The binder, a nanobody, covered a surface formed largely by β-strands on a DUF3006 domain-containing protein from Oscillospiraceae. Hydrophobic side chains made up the middle of this surface, and charged residues lined its rim.

Target sequence: MRQLIVDRFDGKYAICEDKEQKYFAIETSELPSGVGEGSVLTITSEGELLLDEAETQARRERIAAKQRRAFRQ

Starting nanobody: QVQLQESGGGLVQPGGSLRLSCAASGFTSSNWELGWFRQAPGKEREFVAASNSRRGTTNYADSVKGRFTISTDNAKNTVYLQMNSLNSGDTAVYYCAAGPSVFLRGNTPNAYRYWGQGTQVTVSS

Structure prediction before any mutation:
Amino acid sequence: MRQLIVDRFDGKYAICEDKEQKYFAIETSELPSGVGEGSVLTITSEGELLLDEAETQARRERIAAKQRRAFRQ
Amino acid sequence: QVQLQESGGGLVQPGGSLRLSCAASGFTSSNWELGWFRQAPGKEREFVAASNSRRGTTNYADSVKGRFTISTDNAKNTVYLQMNSLNSGDTAVYYCAAGPSVFLRGNTPNAYRYWGQGTQVTVSS
Repeated sequence: MRQLIVDRFDGKYAICEDKEQKYFAIETSELPSGVGEGSVLTITSEGELLLDEAETQARRERIAAKQRRAFRQ
Repeated sequence: QVQLQESGGGLVQPGGSLRLSCAASGFTSSNWELGWFRQAPGKEREFVAASNSRRGTTNYADSVKGRFTISTDNAKNTVYLQMNSLNSGDTAVYYCAAGPSVFLRGNTPNAYRYWGQGTQVTVSS
């Protein structure tokens, strides 16, 4: 299973980053509904593209927690 | 597990032709783009051609456009590369690769998840 994070949109393309910090473009028409910047996408072993809503939310919470710790210094 | 096996490489004179084959197993073709890369000694692996059945598209590197033709036999999960008008610049190990068909323009090696072992093509007089 391959994980991607949506970095930004560029016209009709989503620019996504994998965990090796490589970038890929996916046409927005290929995306599941509800995808935005910071969404976590999964490509299954069978090549299907899915939105991982649970991991998307978990990642956003981890980022918010790190920002709170930095401000408390 | 996805497996790719290339065949058809060999020695050919300039101006000659070869047909490469790549048999793929362990996946459904609608989710995967099949393509060809090549690597000459001392150089980085470079894109040659790809066929995306999901979008109904083919792509070629500029250096081979008009001379090489990619085709597929979906019933056999096989991709072919017909190489015509070969020249010394085409000498390389040719690799078959499979990557997610949703990626736009899989023209870099990191867009591809599965790789064959490679087949040598040598163009010499």

Residues are numbered sequentially along each chain, without an antibody numbering scheme. Initially, the nanobody's CDR3 loop lay across target L4, F24, I26, I43 and L49, while CDR1 met target E46 and G47 and CDR2 reached target E30. All structures and binding outcomes here were predicted by computation, and none was measured. At each step, a script made substitutions in the template, the best design up to that point.

## Step 1: L104V

In CDR3, L104 rested against target Y13 and A25 and shared a main-chain hydrogen bond with A25. With valine in its place, predicted affinity increased, and the variant became the template. V104 kept those contacts and added target I26. A β-branched residue may suit the extended backbone needed to pair with this strand.

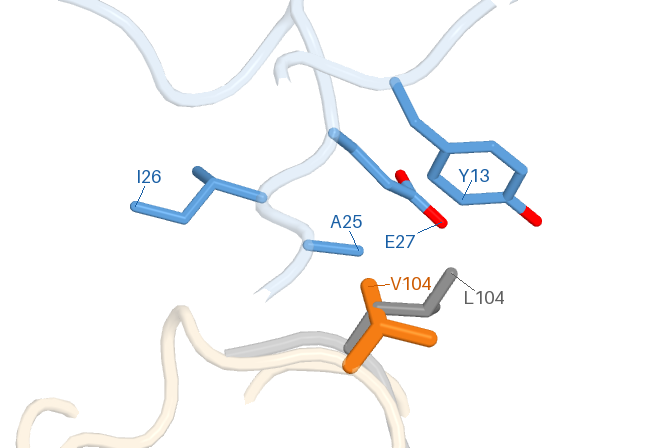
L104V beside target Y13, A25 and I26, with the old side chain gray, the new one orange and target residues blue. Throughout, dashed lines are the polar contacts of just the one model drawn; the text follows the consensus of the predictions, so the two can differ.

## Step 2: R54E, F103M, N110D

R54 in CDR2 formed a salt bridge with target E30. In CDR3, F103 sat among target L4, F24, I26 and I43, while N110 touched target F24 and hydrogen-bonded through its backbone to target R2. Predicted affinity decreased sharply, and the template was kept. No reliable binding arrangement emerged, although charge repulsion at target E30 and loss of the aromatic ring were plausible causes.

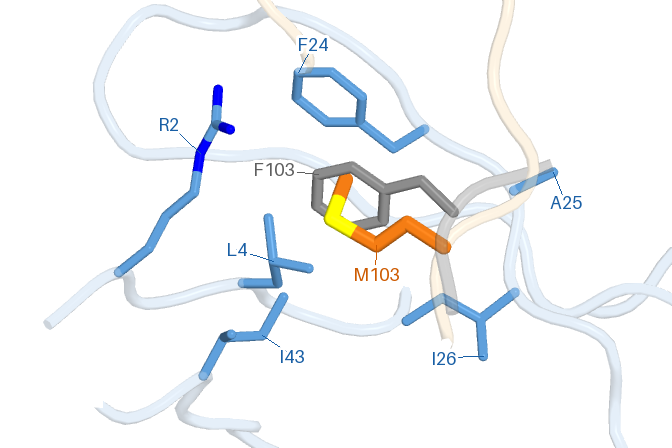
F103M among target L4, F24, I26 and I43.

## Step 3: N110D

N110, next to target R2 and F24, was now replaced alone. Predicted affinity was essentially unchanged, so the substitution was not adopted. D110 kept the backbone hydrogen bond and traded packing against target F24 for a salt bridge with target K22, perhaps an even exchange. This pointed to the other substitutions as the likelier problem in step 2.

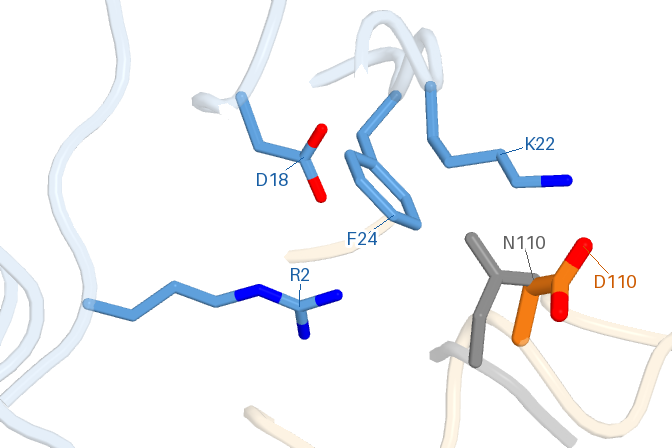
N110D near target R2, K22 and F24.

## Step 4: R54K, F103Y, R113F

R54 paired with target E30, F103 occupied the hydrophobic patch, and R113 in CDR3 grazed target M1, T44 and S45. A large decrease in predicted affinity left the template in place. The contacts did not explain it: K54 and Y103 kept the same partners, and F113 packed against target R2 and I43. Burying the tyrosine hydroxyl among nonpolar groups was one possible cost.

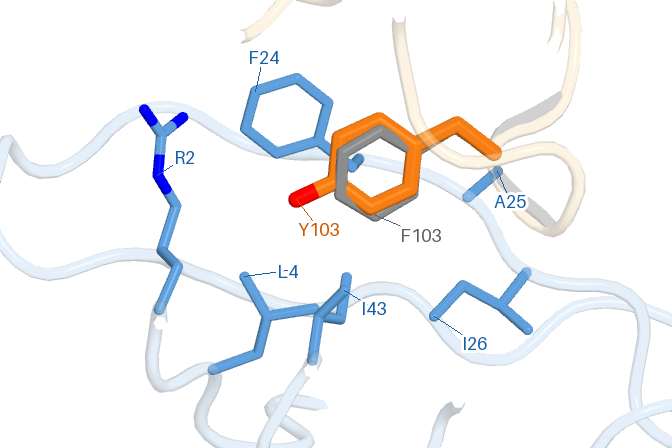
F103Y among target L4, F24, I26 and I43.

## Step 5: N31K, P100M, N110H

N31 in CDR1 hydrogen-bonded to the backbone of target E46 and touched target G47. P100 in CDR3 lay against target I43, and N110 contacted target R2 and F24. Predicted affinity decreased steeply, and the variant was dropped. It could not be placed reliably on the target, possibly because removing the proline loosened CDR3, though no substitution was tested alone.

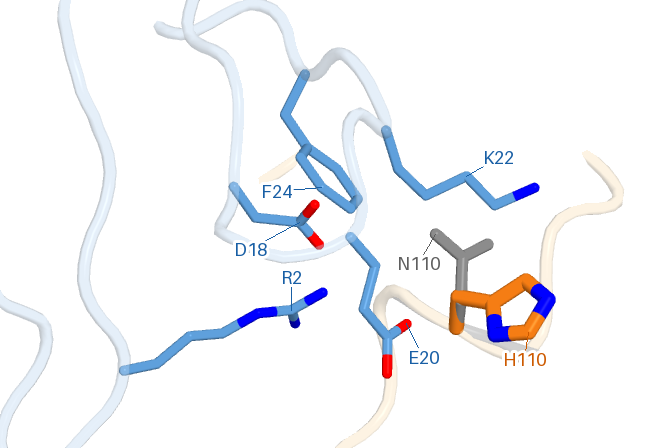
N110H, overlaid on the earlier design's pose, near target R2, K22 and F24.

## Step 6: P100T, N110W, A111D

Within CDR3, P100 touched target I43, and N110 contacted target R2 and F24, which A111 only brushed. These substitutions greatly decreased predicted affinity and were not kept. T100 still met target I43 and gained a hydrogen bond to the backbone of target G47, W110 leaned on target K22 instead of F24, and D111 remained peripheral. Lost proline rigidity or a charge beside target F24 may have outweighed the added bond.

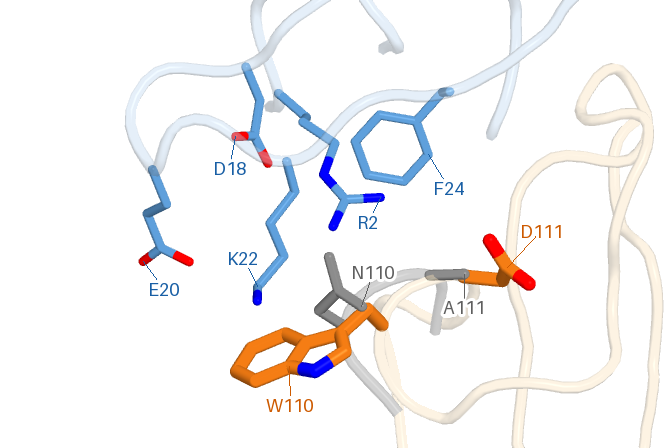
N110W and A111D near target R2, K22 and F24.

## Step 7: S29I, N31H, V102Y

In CDR1, S29 had no lasting target contact and N31 bonded to the backbone of target E46. V102 in CDR3 touched target I26. Predicted affinity increased, and all three substitutions entered the template.

Y102 spanned target I26, E30 and L49 and hydrogen-bonded to the backbone of target G47, whereas I29 and H31 made little or no contact. Binder P100 and F103 gained target M1, F103 left target I43, and target R2 lost its bond to binder N110 while coming close to binder R113. The tyrosine's reach seemed the likeliest benefit, although this step did not isolate it.

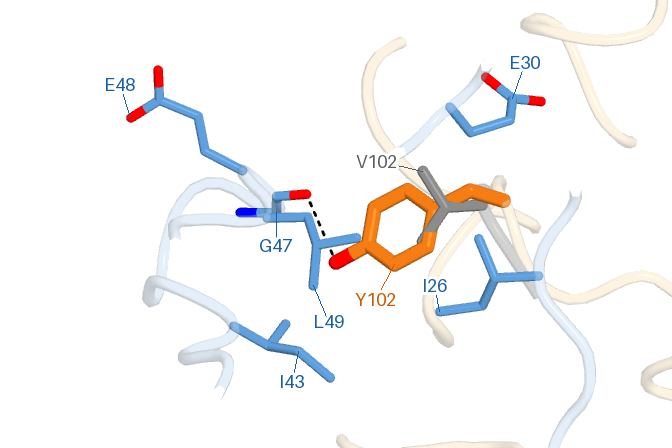
V102Y beside target I26, E30, G47 and L49.

## Step 8: T108S, N110D, R113D

In CDR3, T108 had no stable target contact and N110 now only skimmed the surface. R113 lay against target R2, despite their like charges, and hydrogen-bonded to the backbone of target I43 and T44. Predicted affinity decreased, so the template stood. D113 formed a salt bridge with target R2 but lost the backbone bonds, D110 hardly reached target K22, and binder P100 and F103 lost target M1. The arginine's hydrogen bonds may have been worth more than a matched charge.

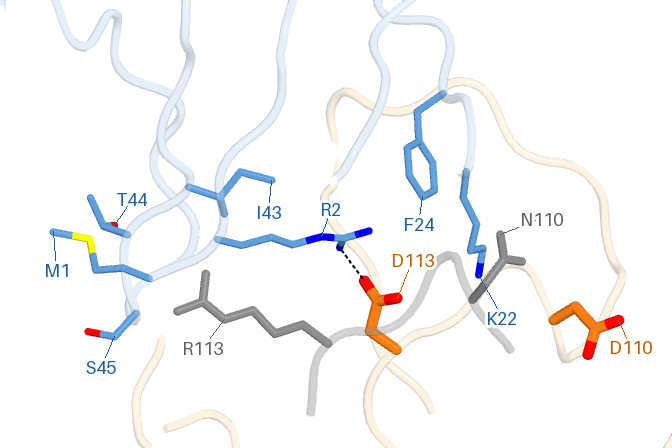
R113D and N110D with target R2, K22, I43 and T44.

## Step 9: P100E

P100 was seated against target M1 and I43. Glutamate alone caused a large decrease in predicted affinity and was rejected. E100 kept target I43 and formed a salt bridge with target R2, but binder Y102 lost its bond to target G47, binder F103 left target M1, and binder W32 left target E46. These scattered losses suggested that proline held the loop in a shape its neighbors depended on.

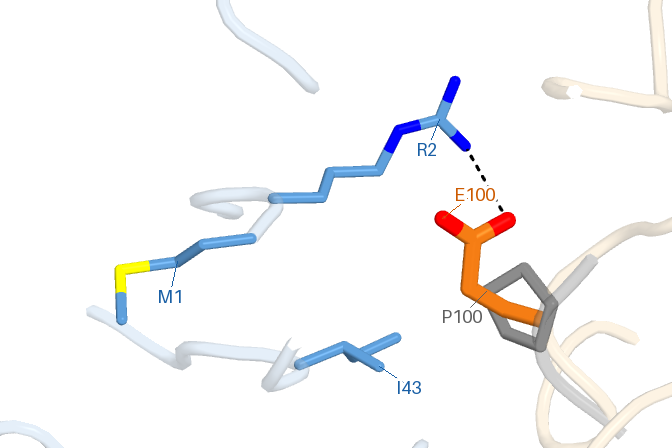
P100E beside target M1, R2 and I43.

## Step 10: I29S, L34M, Y102V

Neither I29 nor L34 in CDR1 consistently touched the target, whereas Y102 engaged target I26, E30, G47 and L49. Predicted affinity decreased markedly, and the template was retained. V102 only grazed target A25 and I26, while S29 and M34 stayed out of contact. Loss of the tyrosine's packing and hydrogen bond was the simplest explanation, though indirect CDR1 effects remained possible.

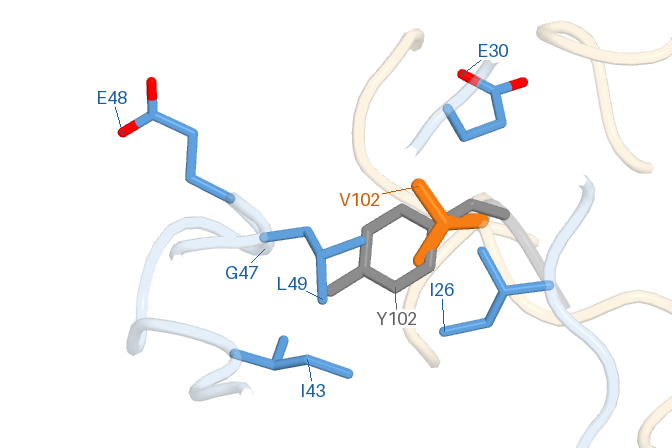
Y102V beside target I26, E30, G47 and L49.

## Step 11: Y102L, R113L, Y114G

All three original CDR3 residues hydrogen-bonded to the target backbone: Y102 at target G47, R113 at target I43 and T44, and Y114 at target S45. Their replacement decreased predicted affinity severely and was not carried forward. No dependable complex was modelled, perhaps because neither leucine nor glycine can supply side-chain hydrogen bonds.

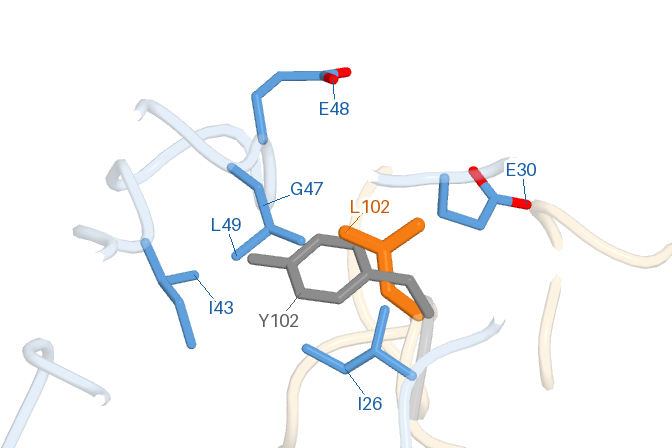
Y102L near target I26, E30, G47 and L49.

## Step 12: F27R, R54T, Y102F

F27 in CDR1 lightly touched target S45, R54 paired with target E30, and Y102 bonded to target G47. The result was a steep decrease in predicted affinity, with no change of template. The binding geometry was uncertain. Removing both a salt bridge and the tyrosine hydroxyl could have been responsible, but their effects could not be separated from that of F27R.

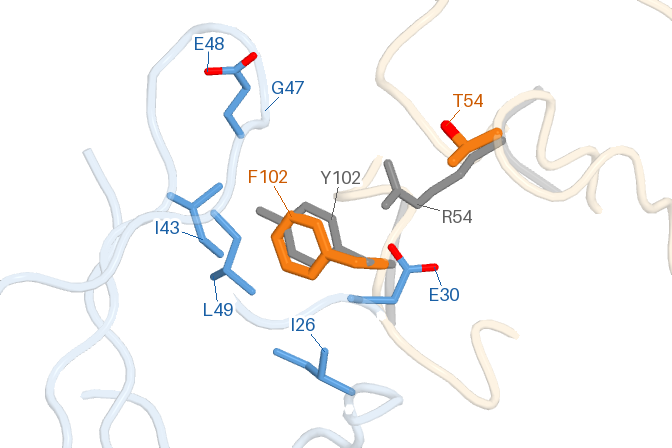
Y102F and R54T near target I26, E30 and G47.

## Step 13: R55F, F103S, R113L

R55 in CDR2 also formed a salt bridge with target E30. F103 nestled among target M1, L4, F24 and I26, and R113 bonded to target I43 and T44. Predicted affinity decreased greatly, and the variant was set aside. It had no well-defined position on the target, plausibly because charge pairing, hydrophobic packing and hydrogen bonding were all reduced at once.

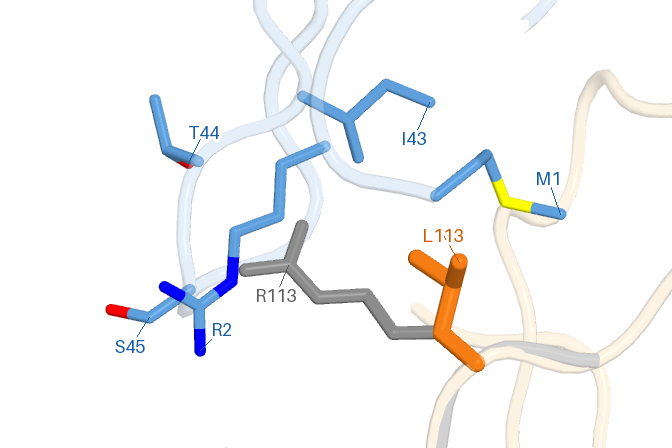
R113L, overlaid on the earlier design's pose, near target R2, I43 and T44.

## Step 14: G106N, T108S, N110D

In CDR3, G106 and T108 lacked persistent target contacts, and N110 brushed target M1, K22 and F24. The combination increased predicted affinity and became the template. D110 formed a salt bridge with target K22, N106 grazed target F24, S108 stayed clear, and binder V104 lost target I26.

The salt bridge may have helped, but N110D had been neutral in step 3 and, with T108S, part of a decrease in step 8. Replacing the flexible glycine might have steadied the loop, so the gain could be assigned only to the set.

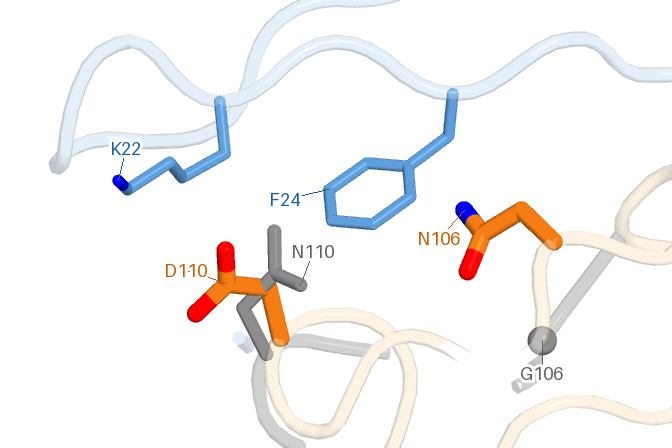
N110D and G106N beside target K22 and F24.

## Step 15: A111K, Y112V, Y114G

Near the end of CDR3, A111 rested on target F24, Y112 skimmed target M1, and Y114 bonded to the backbone of target S45. Predicted affinity decreased sharply, leaving the template as it was. No trustworthy arrangement was obtained. Lysine may have crowded target F24, and removing the tyrosines may have cost both a hydrogen bond and support for the loop.

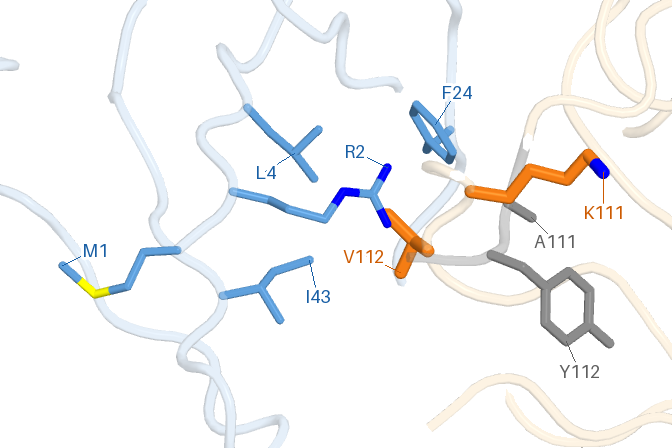
A111K and Y112V near target M1, R2 and F24.

## Step 16: Y102I

Y102 packed against target I26, E30, G47 and L49 and hydrogen-bonded to the G47 backbone. This single substitution produced a large decrease in predicted affinity and was discarded. I102 touched target I43 and L49 without the hydrogen bond, and binder P100 and F103 lost target M1. Hydrophobicity alone apparently could not replace a long aromatic side chain with a polar tip.

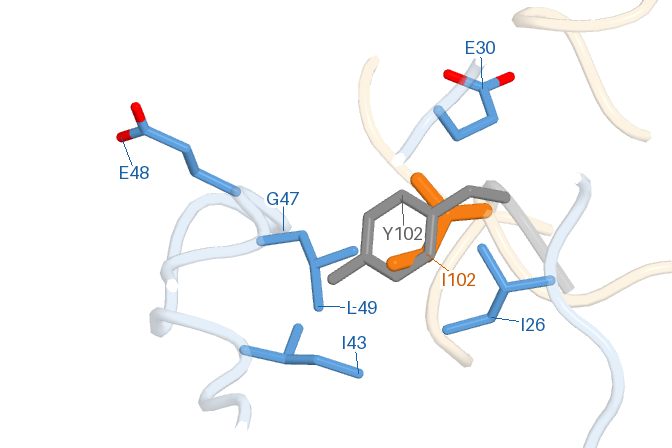
Y102I among target I26, I43, G47 and L49.

## Step 17: A111V, Y112H, Y114K

A111 lay on target F24, Y112 marginally contacted target M1, and Y114 bonded to target S45. With all three replaced, predicted affinity decreased steeply, and the template was kept. The complex was too uncertain for contacts to be assigned. As in step 15, the loop may have needed the small alanine, the tyrosines or both.

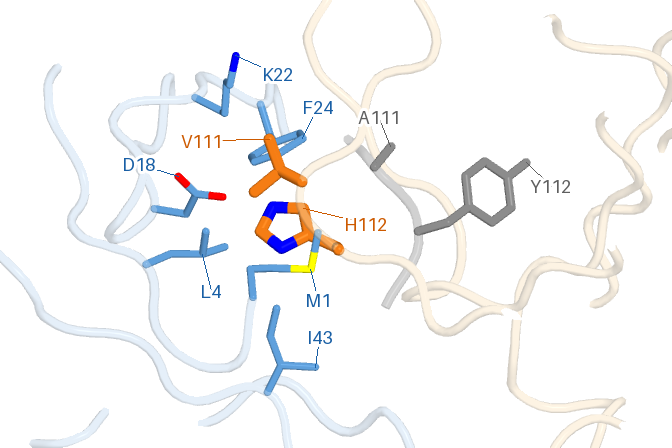
Y112H and A111V, overlaid on the earlier design's pose, near target M1, L4 and F24.

## Step 18: F103S, Y112F, Y114F

F103 covered target M1, L4, F24 and I26, while Y112 grazed target M1 and Y114 bonded to target S45. Predicted affinity decreased greatly, and the substitutions were not adopted. No reliable binding mode was found. As in step 13, serine probably left the hydrophobic patch uncovered, although loss of the tyrosine hydroxyls could also have contributed.

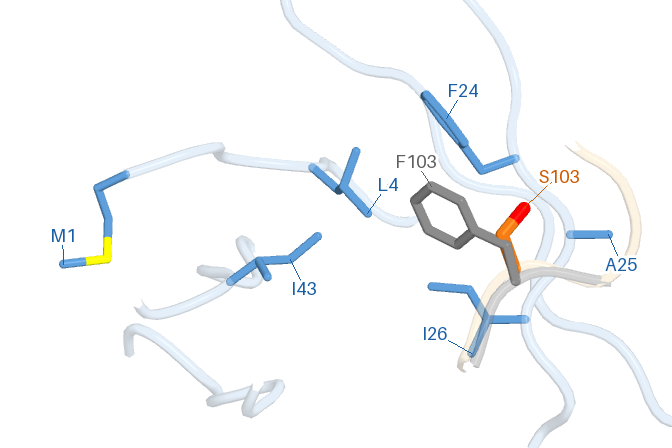
F103S among target M1, L4, F24 and I26.

## Resulting design and target preferences

The best design came from step 14 and carried S29I, N31H, V102Y, L104V, G106N, T108S and N110D. Its predicted affinity was far above that of the starting nanobody, and its interface was modelled with confidence.

Final nanobody: QVQLQESGGGLVQPGGSLRLSCAASGFTISHWELGWFRQAPGKEREFVAASNSRRGTTNYADSVKGRFTISTDNAKNTVYLQMNSLNSGDTAVYYCAAGPSYFVRNNSPDAYRYWGQGTQVTVSS

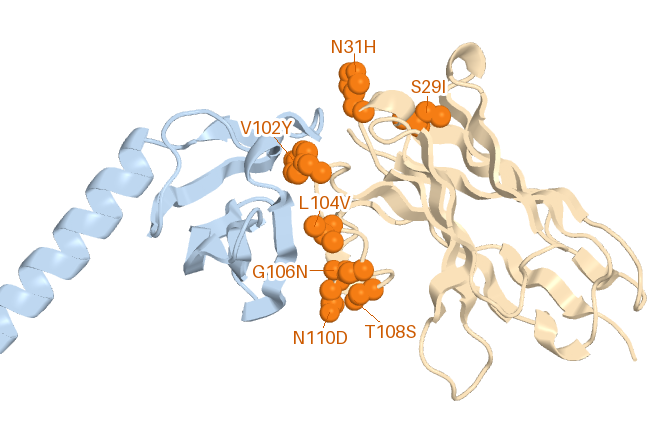
The whole final complex, with the target pale blue, the binder pale orange and side chains that differ from the start as orange spheres.

The predictions favored an interface carried by CDR3. At its center were a rigid proline at 100 against target M1 and I43, a tyrosine at 102 reaching the backbone of target G47, a phenylalanine at 103 on the hydrophobic patch, and a valine at 104 paired with target A25. Single substitutions supported the choices at 100, 102 and 104, whereas the case for 103 rested on combined changes.

At the rim, on less direct evidence, the predictions favored arginines at binder 54 and 55 facing target E30, a small residue at 111 on target F24, and hydrogen bonds from binder R113 and Y114 to the backbone of target I43 to S45. Aspartate at 110 suited target K22 but brought no gain alone. The predictions disfavored replacing the proline, putting aliphatic residues at 102, altering F103, stripping the tyrosines at 112 and 114, and gaining a salt bridge to target R2 at the expense of hydrogen bonds to the target backbone.